# Nanobody recognition of a Eubacteriales transcriptional regulator

A protein surface that mixes hydrocarbon, charge and exposed backbone poses a problem of matching. A binder must cover the nonpolar groups while compensating the polar ones for the water they lose. The site examined here, formed mainly by helices and loops in the C-terminal region of a transcriptional regulatory protein from Eubacteriales, presented such a mixture to a 119-residue nanobody.

Target sequence: MNPIINRKQDILYKDLAVDLTAHRVSRAGHELLLTPREFALLAVLVTHCDTALSRSQLLEAAWGYAFIGESRTVDVHINRLRRKLGLQNDIQTVYKVGYRLNSAN

Starting nanobody: QVQLVETGGGLVQPGGSLRLSCAASGFNVGIYTMGWARQVPGKGLEWVSRIAIAGDTQYQDSVKGRFTISRDNAKSTVYLQMNSLKPEDTAVYYCAKGGLFSSFAGALWGQGTQVTVSS

Predicted starting complex, target first:
Amino acid sequence: MNPIINRKQDILYKDLAVDLTAHRVSRAGHELLLTPREFALLAVLVTHCDTALSRSQLLEAAWGYAFIGESRTVDVHINRLRRKLGLQNDIQTVYKVGYRLNSAN
Amino acid sequence: QVQLVETGGGLVQPGGSLRLSCAASGFNVGIYTMGWARQVPGKGLEWVSRIAIAGDTQYQDSVKGRFTISRDNAKSTVYLQMNSLKPEDTAVYYCAKGGLFSSFAGALWGQGTQVTVSS
């Protein structure tokens, strides 16, 4: 029985290389510094492109919380992610639903 | 093919320690909530621990302070370090991909590994 070996997997979103194994994101070979919570939100969004995700879905999937009163809002972290990665036009607010990362094509 | 394989179970005396491993294949463990659940003999399935994508951890109250979940993304492996084991920790332990604390909908499971805590 051959062992199953996990290989390094990157997702390319526009000019961003998202290293899902190392939890790093880069542009043109230069790392863009994200906190673990910022990266986790990006990872959930980029693996669910074109799907609107509620704040509670993002909170639970990325951060492991089902409790509202303990965390900074997903909104604050989404805005940081937009600014740090230049994704203001890519991460769409879906009014009264949540957030969606539109596919790059 | 998505697969989870748990190892590291066994027989241990009360107060002892075990480290469970969950080898994952067919997906990236770093982009899903991963966790451990257990089935105590004669009882239902209960969540033990979870680790979120961001690294935040959660534990059932009865294991808090004694169990530690961790993961190694490069090795595609999730661990459960179990210290100060008690007879009531005797169960089949399952690694889980995804799922909610109160729901098992959408979770994927391994085959489980038996942990027996007995004199």

All complexes were computed models, and the binding outcomes drawn from them were predictions rather than measurements. Numbering is sequential along each chain and follows no antibody scheme.

In the starting model, the binder's first complementarity-determining loop (CDR1) lay against target Leu20, Thr21 and His23. CDR2 met target Arg37, Ala40 and the stretch from Ala61 to Gly64, while CDR3 reached target Glu60. Each trial edited the best design so far, called the template, and was judged against it.

## Trial 1: Asp56Glu

Compared with the starting template, Asp56Glu was predicted to reduce affinity. Asp56 in CDR2 had formed a salt bridge with target Arg37, whereas the glutamate variant could not be placed reliably on the target. Because the charge was conserved, the extra methylene may have carried the carboxylate out of position. Asp56 was retained.

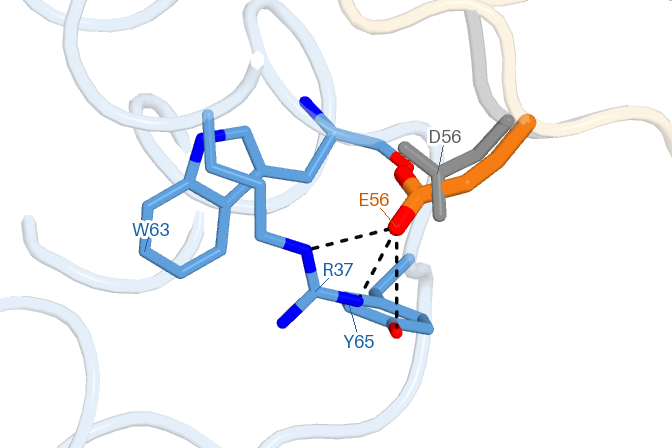
Asp56Glu, with the old side chain in gray, the new one in orange, and target Arg37, Trp63 and Tyr65 in blue. The close-ups each come from a single predicted structure, whose polar contacts are dashed; the discussion ignores those that don't recur across predictions.

## Trial 2: Ala54Tyr

The next edit was Ala54Tyr, which hurt predicted binding. Ala54 in CDR2 had nestled against target Arg37 and Trp63, its backbone hydrogen-bonded to that of target Ala62. With tyrosine, the bound arrangement became uncertain. A phenolic ring was probably too bulky where the main chains came so close, and the template stood.

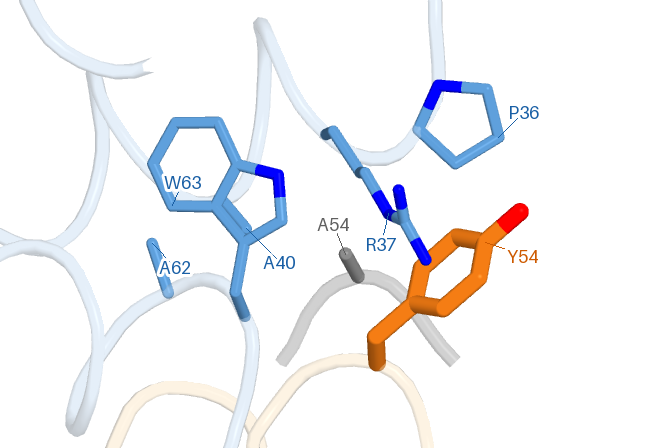
Ala54Tyr beside target Pro36, Arg37, Ala40, Ala62 and Trp63.

## Trial 3: Ser102Gly

Ser102Gly appeared beneficial to modelled binding. Ser102 in CDR3 had made no persistent contact, and glycine only grazed target Glu60, but the neighbouring binder residue Phe101 gained packing against target Gln57. Glycine allows backbone angles that are costly for other residues, which may have let the loop present its aromatic ring better. The edit entered the template.

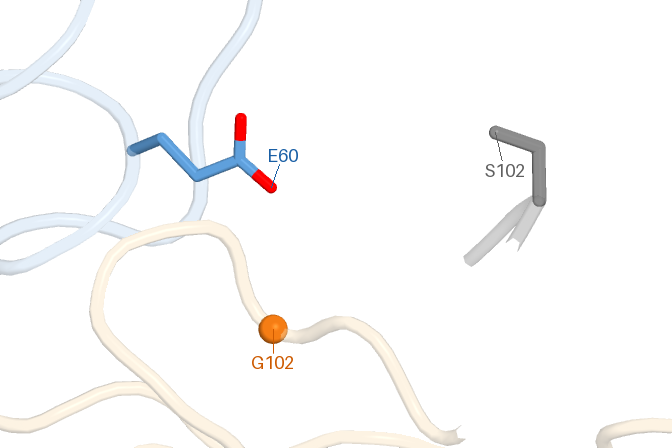
Ser102Gly near target Glu60, with the old binder laid onto the new pose.

## Trial 4: Ala54Asp

With Ala54Asp swapped in, the nanobody ended up a far weaker predicted binder. Alanine's fit against target Arg37 and Trp63 gave way to a poorly defined complex. Although a carboxylate can pair with arginine, the likely cost of crowding and dehydrating it beside the backbone bond to target Ala62 seemed to dominate. The edit was dropped.

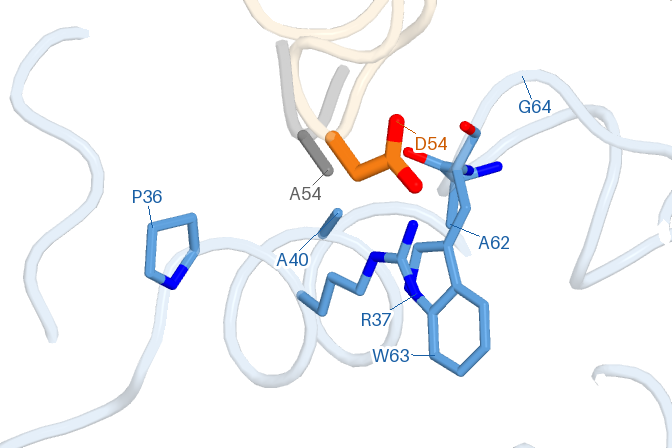
Ala54Asp laid onto the earlier design's pose, near target Arg37, Ala62 and Trp63.

## Trial 5: Ala52Gly

Under Ala52Gly, the computed interface became much weaker. Ala52 in CDR2 had rested on target Trp63, and without its methyl group no dependable binding geometry emerged. The edit plausibly both removed a small hydrophobic contact and loosened the backbone leading into binder Ile53 and Ala54. Alanine stayed.

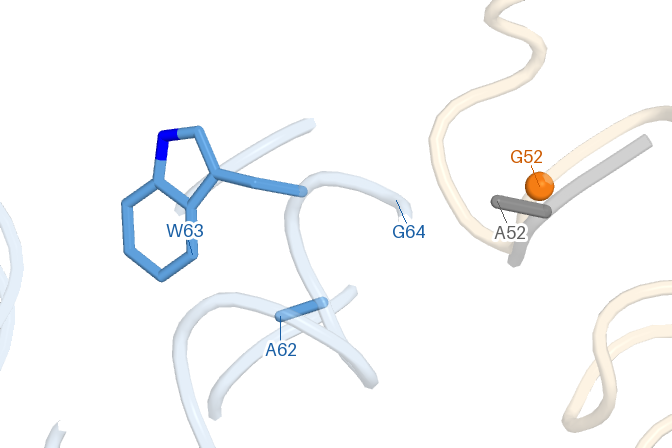
Ala52Gly opposite target Ala62, Trp63 and Gly64.

## Trial 6: Gly30Arg

When Gly30Arg was made, predicted binding fell sharply. Gly30 in CDR1 had hydrogen-bonded through its backbone to His23 on a target strand; the arginine variant had no well-defined placement. Such a close approach may have depended on the absence of a side chain. The template kept glycine.

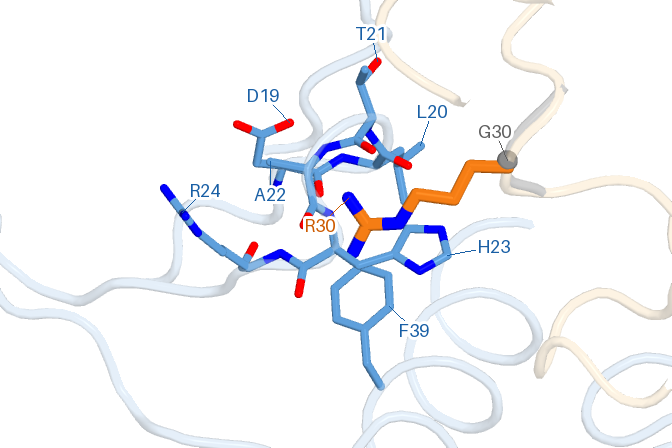
Gly30Arg laid onto the earlier design's pose, among target residues including Leu20, Thr21, His23 and Arg24.

## Trial 7: Thr33Trp

Relative to the template, Thr33Trp was predicted to lower affinity. Thr33 in CDR1 had only brushed target Glu60 and Ala61, and tryptophan found no lasting contact despite its much larger surface. These marginal contacts did not fully explain the loss. Threonine was retained.

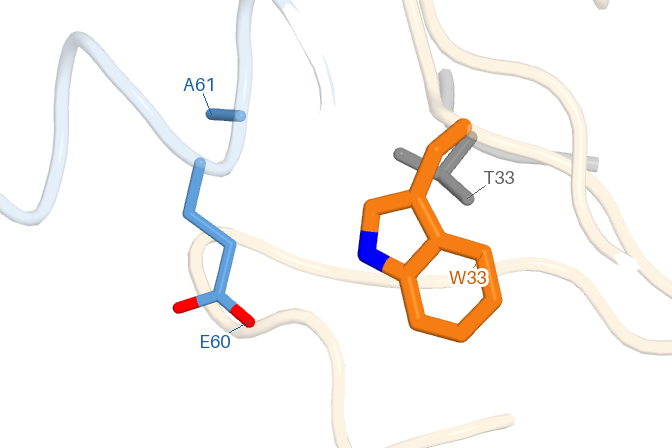
Thr33Trp near target Glu60 and Ala61.

## Trial 8: Ile31Leu

Ile31Leu came next, and it severely hurt computed binding. Ile31 in CDR1 had lain against target Leu20, but its isomer left the complex unresolved. The two residues have nearly the same size and hydrophobicity, so the result pointed to shape: isoleucine branches at the beta carbon, leucine one carbon farther out. The edit was set aside.

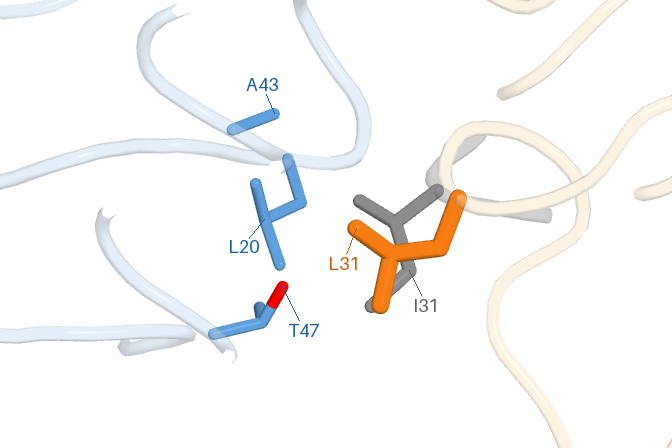
Ile31Leu with target Leu20, Ala43 and Thr47.

## Trial 9: Asn28Ile

Asn28Ile appeared favourable for predicted binding. Asn28 in CDR1 had contacted target Leu20 and hydrogen-bonded to target Thr21. Isoleucine gave up that bond and packed against both Gln9 and Leu20 of the target, while binder framework residue Asn73 lost a hydrogen bond to the target Thr21 backbone. Broader nonpolar contact apparently outweighed these polar losses, and the edit was carried forward.

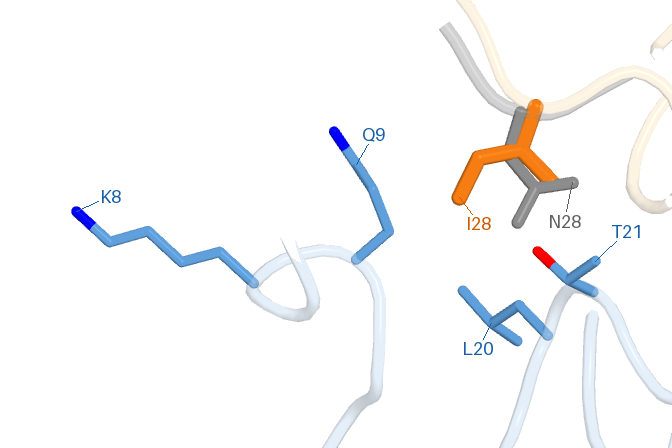
Asn28Ile among target Lys8, Gln9, Leu20 and Thr21.

## Trial 10: Gly98Ala

Swapping in Gly98Ala gave a stronger predicted binder. Neither residue at this CDR3 position made a steady contact with the target, so the contacts offered no explanation. An indirect effect was possible, since alanine restricts the backbone and might have steadied the base of the loop. Ala98 joined the template.

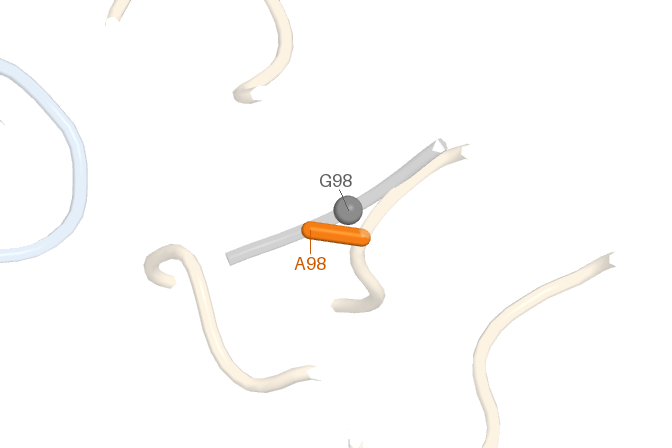
Gly98Ala, with no target residue close enough to be drawn.

## Trial 11: Ala52Ile

With Ala52Ile, the modelled interface became weaker. Isoleucine kept alanine's contact with target Trp63 and added target Gly64. Binder Ala54 and Leu100 also gained packing, against target Pro36 and His48 respectively. However, binder Ile53 and Ala54 both lost their main-chain hydrogen bonds to target Ala62, and Ile53 lost its packing there. The larger side chain seemed to wedge CDR2 away from the target backbone, at a cost the new contacts did not repay. Ala52 remained.

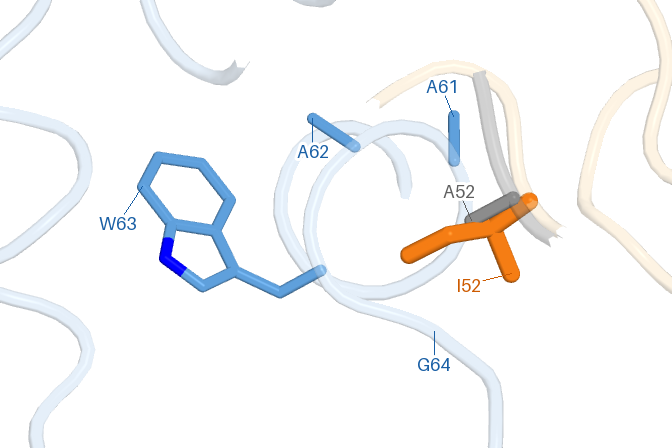
Ala52Ile alongside target Ala61, Ala62, Trp63 and Gly64.

## Trial 12: Gly102Arg

On making Gly102Arg, predicted binding went down. Glycine had lightly touched target Glu60 and Ala61. Arginine formed a backbone hydrogen bond to that glutamate, and binder Leu100 gained packing against target His48, so the contacts alone did not account for the decline. Glycine's advantage over both serine and arginine suggested a conformational preference in CDR3, and it was kept.

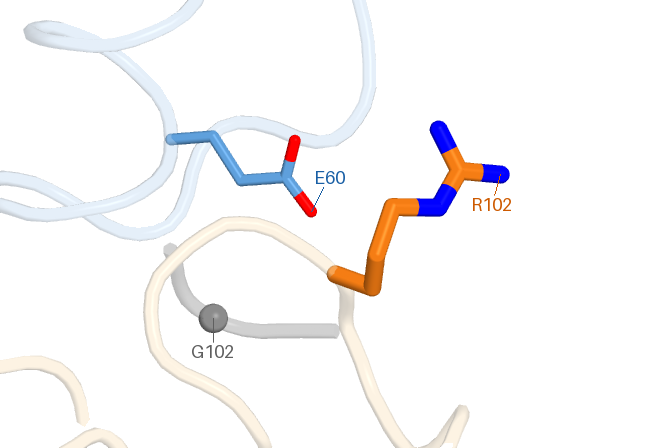
Gly102Arg near target Glu60, with the old binder laid onto the new pose.

## Trial 13: Gly30Arg

Gly30Arg, now compared with a template carrying Ile28 and Ala98, was predicted to reduce affinity greatly. Glycine had still made its backbone hydrogen bond to target His23, and arginine again left the binder's position in doubt. The intervening edits had evidently not relieved the constraint, and the template was unchanged.

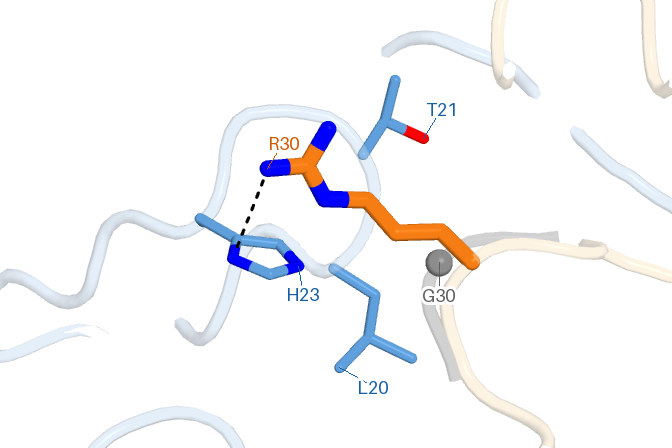
Gly30Arg beside target Leu20, Thr21 and His23.

## Trial 14: Ile31Gln

The following edit, Ile31Gln, badly hurt predicted binding. Where isoleucine had pressed against target Leu20, glutamine yielded no trustworthy bound structure. Like leucine it lacked a beta branch, and its polar amide was probably also a poor partner for a hydrocarbon surface. Ile31 stayed.

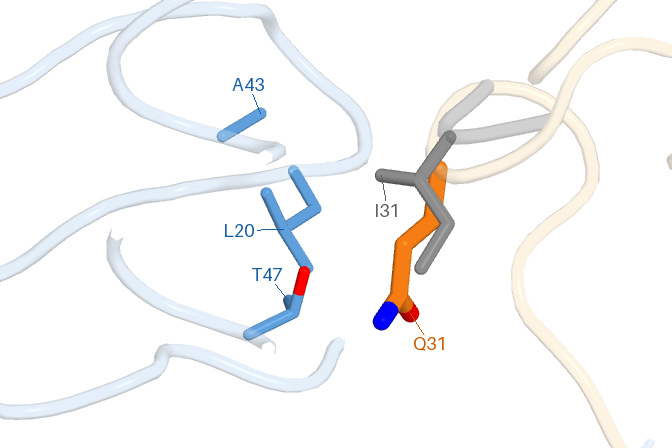
Ile31Gln near target Leu20, Ala43 and Thr47.

## Trial 15: Ile28Ser

Ile28Ser appeared strongly detrimental to computed binding. Isoleucine had packed against target Gln9 and Leu20, whereas the short, polar serine scarcely reached either. Together with the earlier comparison against asparagine, this suggested that the position rewarded enough nonpolar bulk to span both residues. The template kept Ile28.

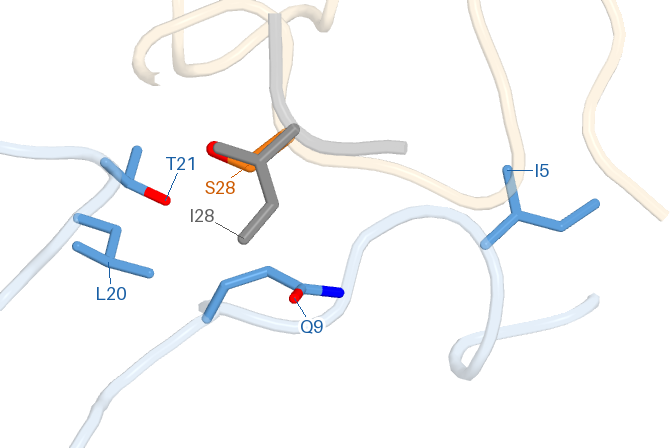
Ile28Ser with target Ile5, Gln9, Leu20 and Thr21.

## Trial 16: Leu100Asp

With Leu100Asp in place, the nanobody ended up a stronger predicted binder. In this template Leu100 of CDR3 only skimmed target His48, and aspartate did the same, leaving the gain unexplained by contacts. A carboxylate may have suited a partly exposed position better than leucine did, but no salt bridge was seen. The edit was adopted.

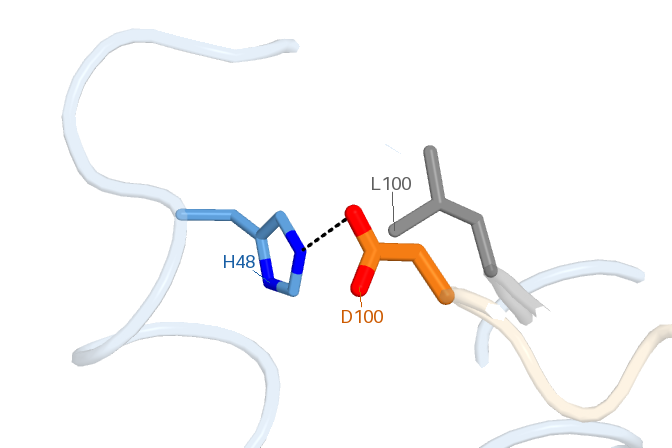
Leu100Asp next to target His48.

## Trial 17: Gln58Leu

Under Gln58Leu, the predicted interface became neither appreciably stronger nor weaker. Gln58 in CDR2 had hydrogen-bonded to the backbone of target Gly64, with which leucine made only glancing contact. That bond may have been worth little more than the bonds to water it replaced. With no clear gain, Gln58 was retained.

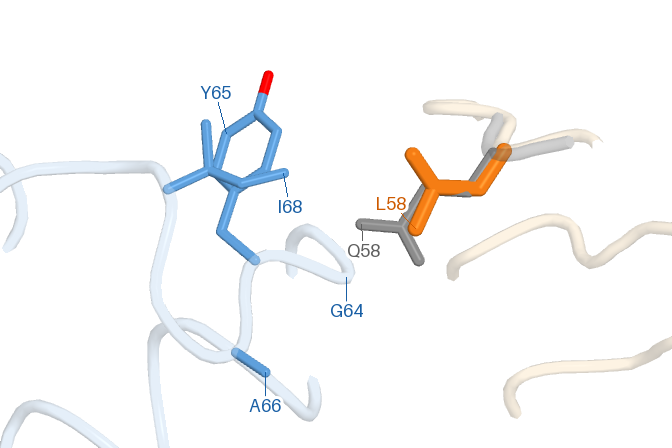
Gln58Leu beside target Gly64, Tyr65, Ala66 and Ile68.

## Trial 18: Ala54Arg

When Ala54Arg was introduced, computed binding dropped steeply. Alanine had fitted against target Arg37 and Trp63 while bonding to the target Ala62 backbone; the arginine variant could not be positioned with confidence. Repulsion from target Arg37 may have contributed, but the losses with aromatic, acidic and basic replacements made size the likelier common cause. Ala54 stayed.

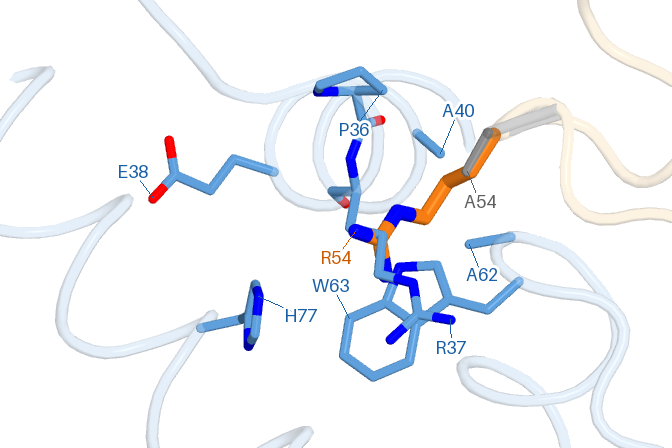
Ala54Arg laid onto the earlier design's pose, near target Arg37, Glu38, Ala62 and Trp63.

## Trial 19: Ile31Val

Against the template, Ile31Val was predicted to reduce affinity. Valine preserved isoleucine's contact with target Leu20, and the penalty was milder than those seen with leucine and glutamine. Its beta branch probably maintained the basic fit, while the missing carbon left the packing less complete. The edit was not carried forward.

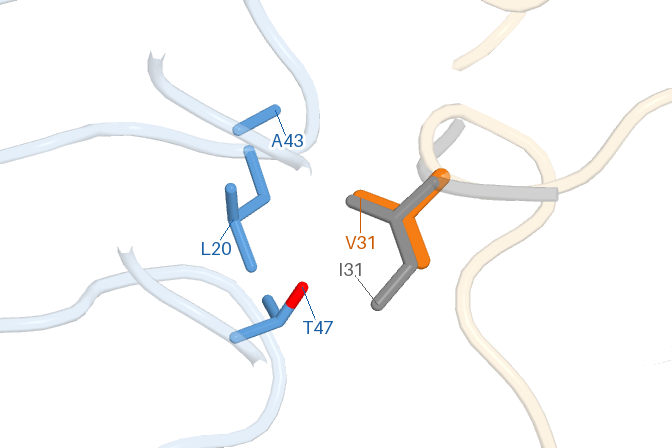
Ile31Val with target Leu20, Ala43 and Thr47.

## The resulting design

The best design carried Asn28Ile/Gly98Ala/Leu100Asp/Ser102Gly and was predicted to bind far better than the starting nanobody.

Final nanobody: QVQLVETGGGLVQPGGSLRLSCAASGFIVGIYTMGWARQVPGKGLEWVSRIAIAGDTQYQDSVKGRFTISRDNAKSTVYLQMNSLKPEDTAVYYCAKAGDFGSFAGALWGQGTQVTVSS

Its interface was modelled with confidence. Alongside the CDR1 and CDR2 contacts, binder Phe101 lay against target His48, Leu53 and Ala61. In the binder framework, Asn73 once more hydrogen-bonded to the backbone of target Thr21, and Ser76 bonded to target Asn6.

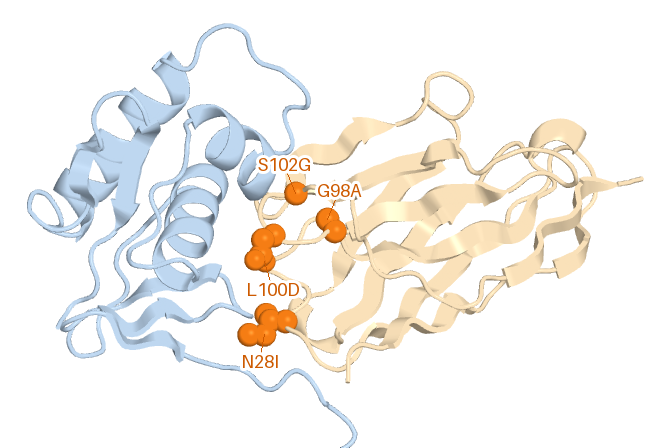
The final complex, with the target in pale blue, the binder in pale orange and side chains that differ from the start as orange spheres.

## What the target asked of a binder

The predictions favoured a CDR2 that could lie close to the target, with the backbones of Ile53 and Ala54 bonded to target Ala62. Alanine suited binder positions 52 and 54: larger residues were penalized at both, as was glycine at 52. Binder Asp56 served target Arg37 better than the longer glutamate, whereas position 58 tolerated leucine.

In CDR1, the models preferred isoleucine at positions 28 and 31, both against target Leu20, and glycine over arginine at position 30 beside target His23. In CDR3 they favoured Ala98, Asp100 and Gly102 around the contacting Phe101, although those three made little or no contact themselves.

The changes to avoid, on these predictions, were bulk at close backbone approaches, polar or differently shaped replacements for the CDR1 isoleucines, and tryptophan at binder position 33. Extra packing appeared to be a poor exchange for the main-chain hydrogen bonds to target Ala62.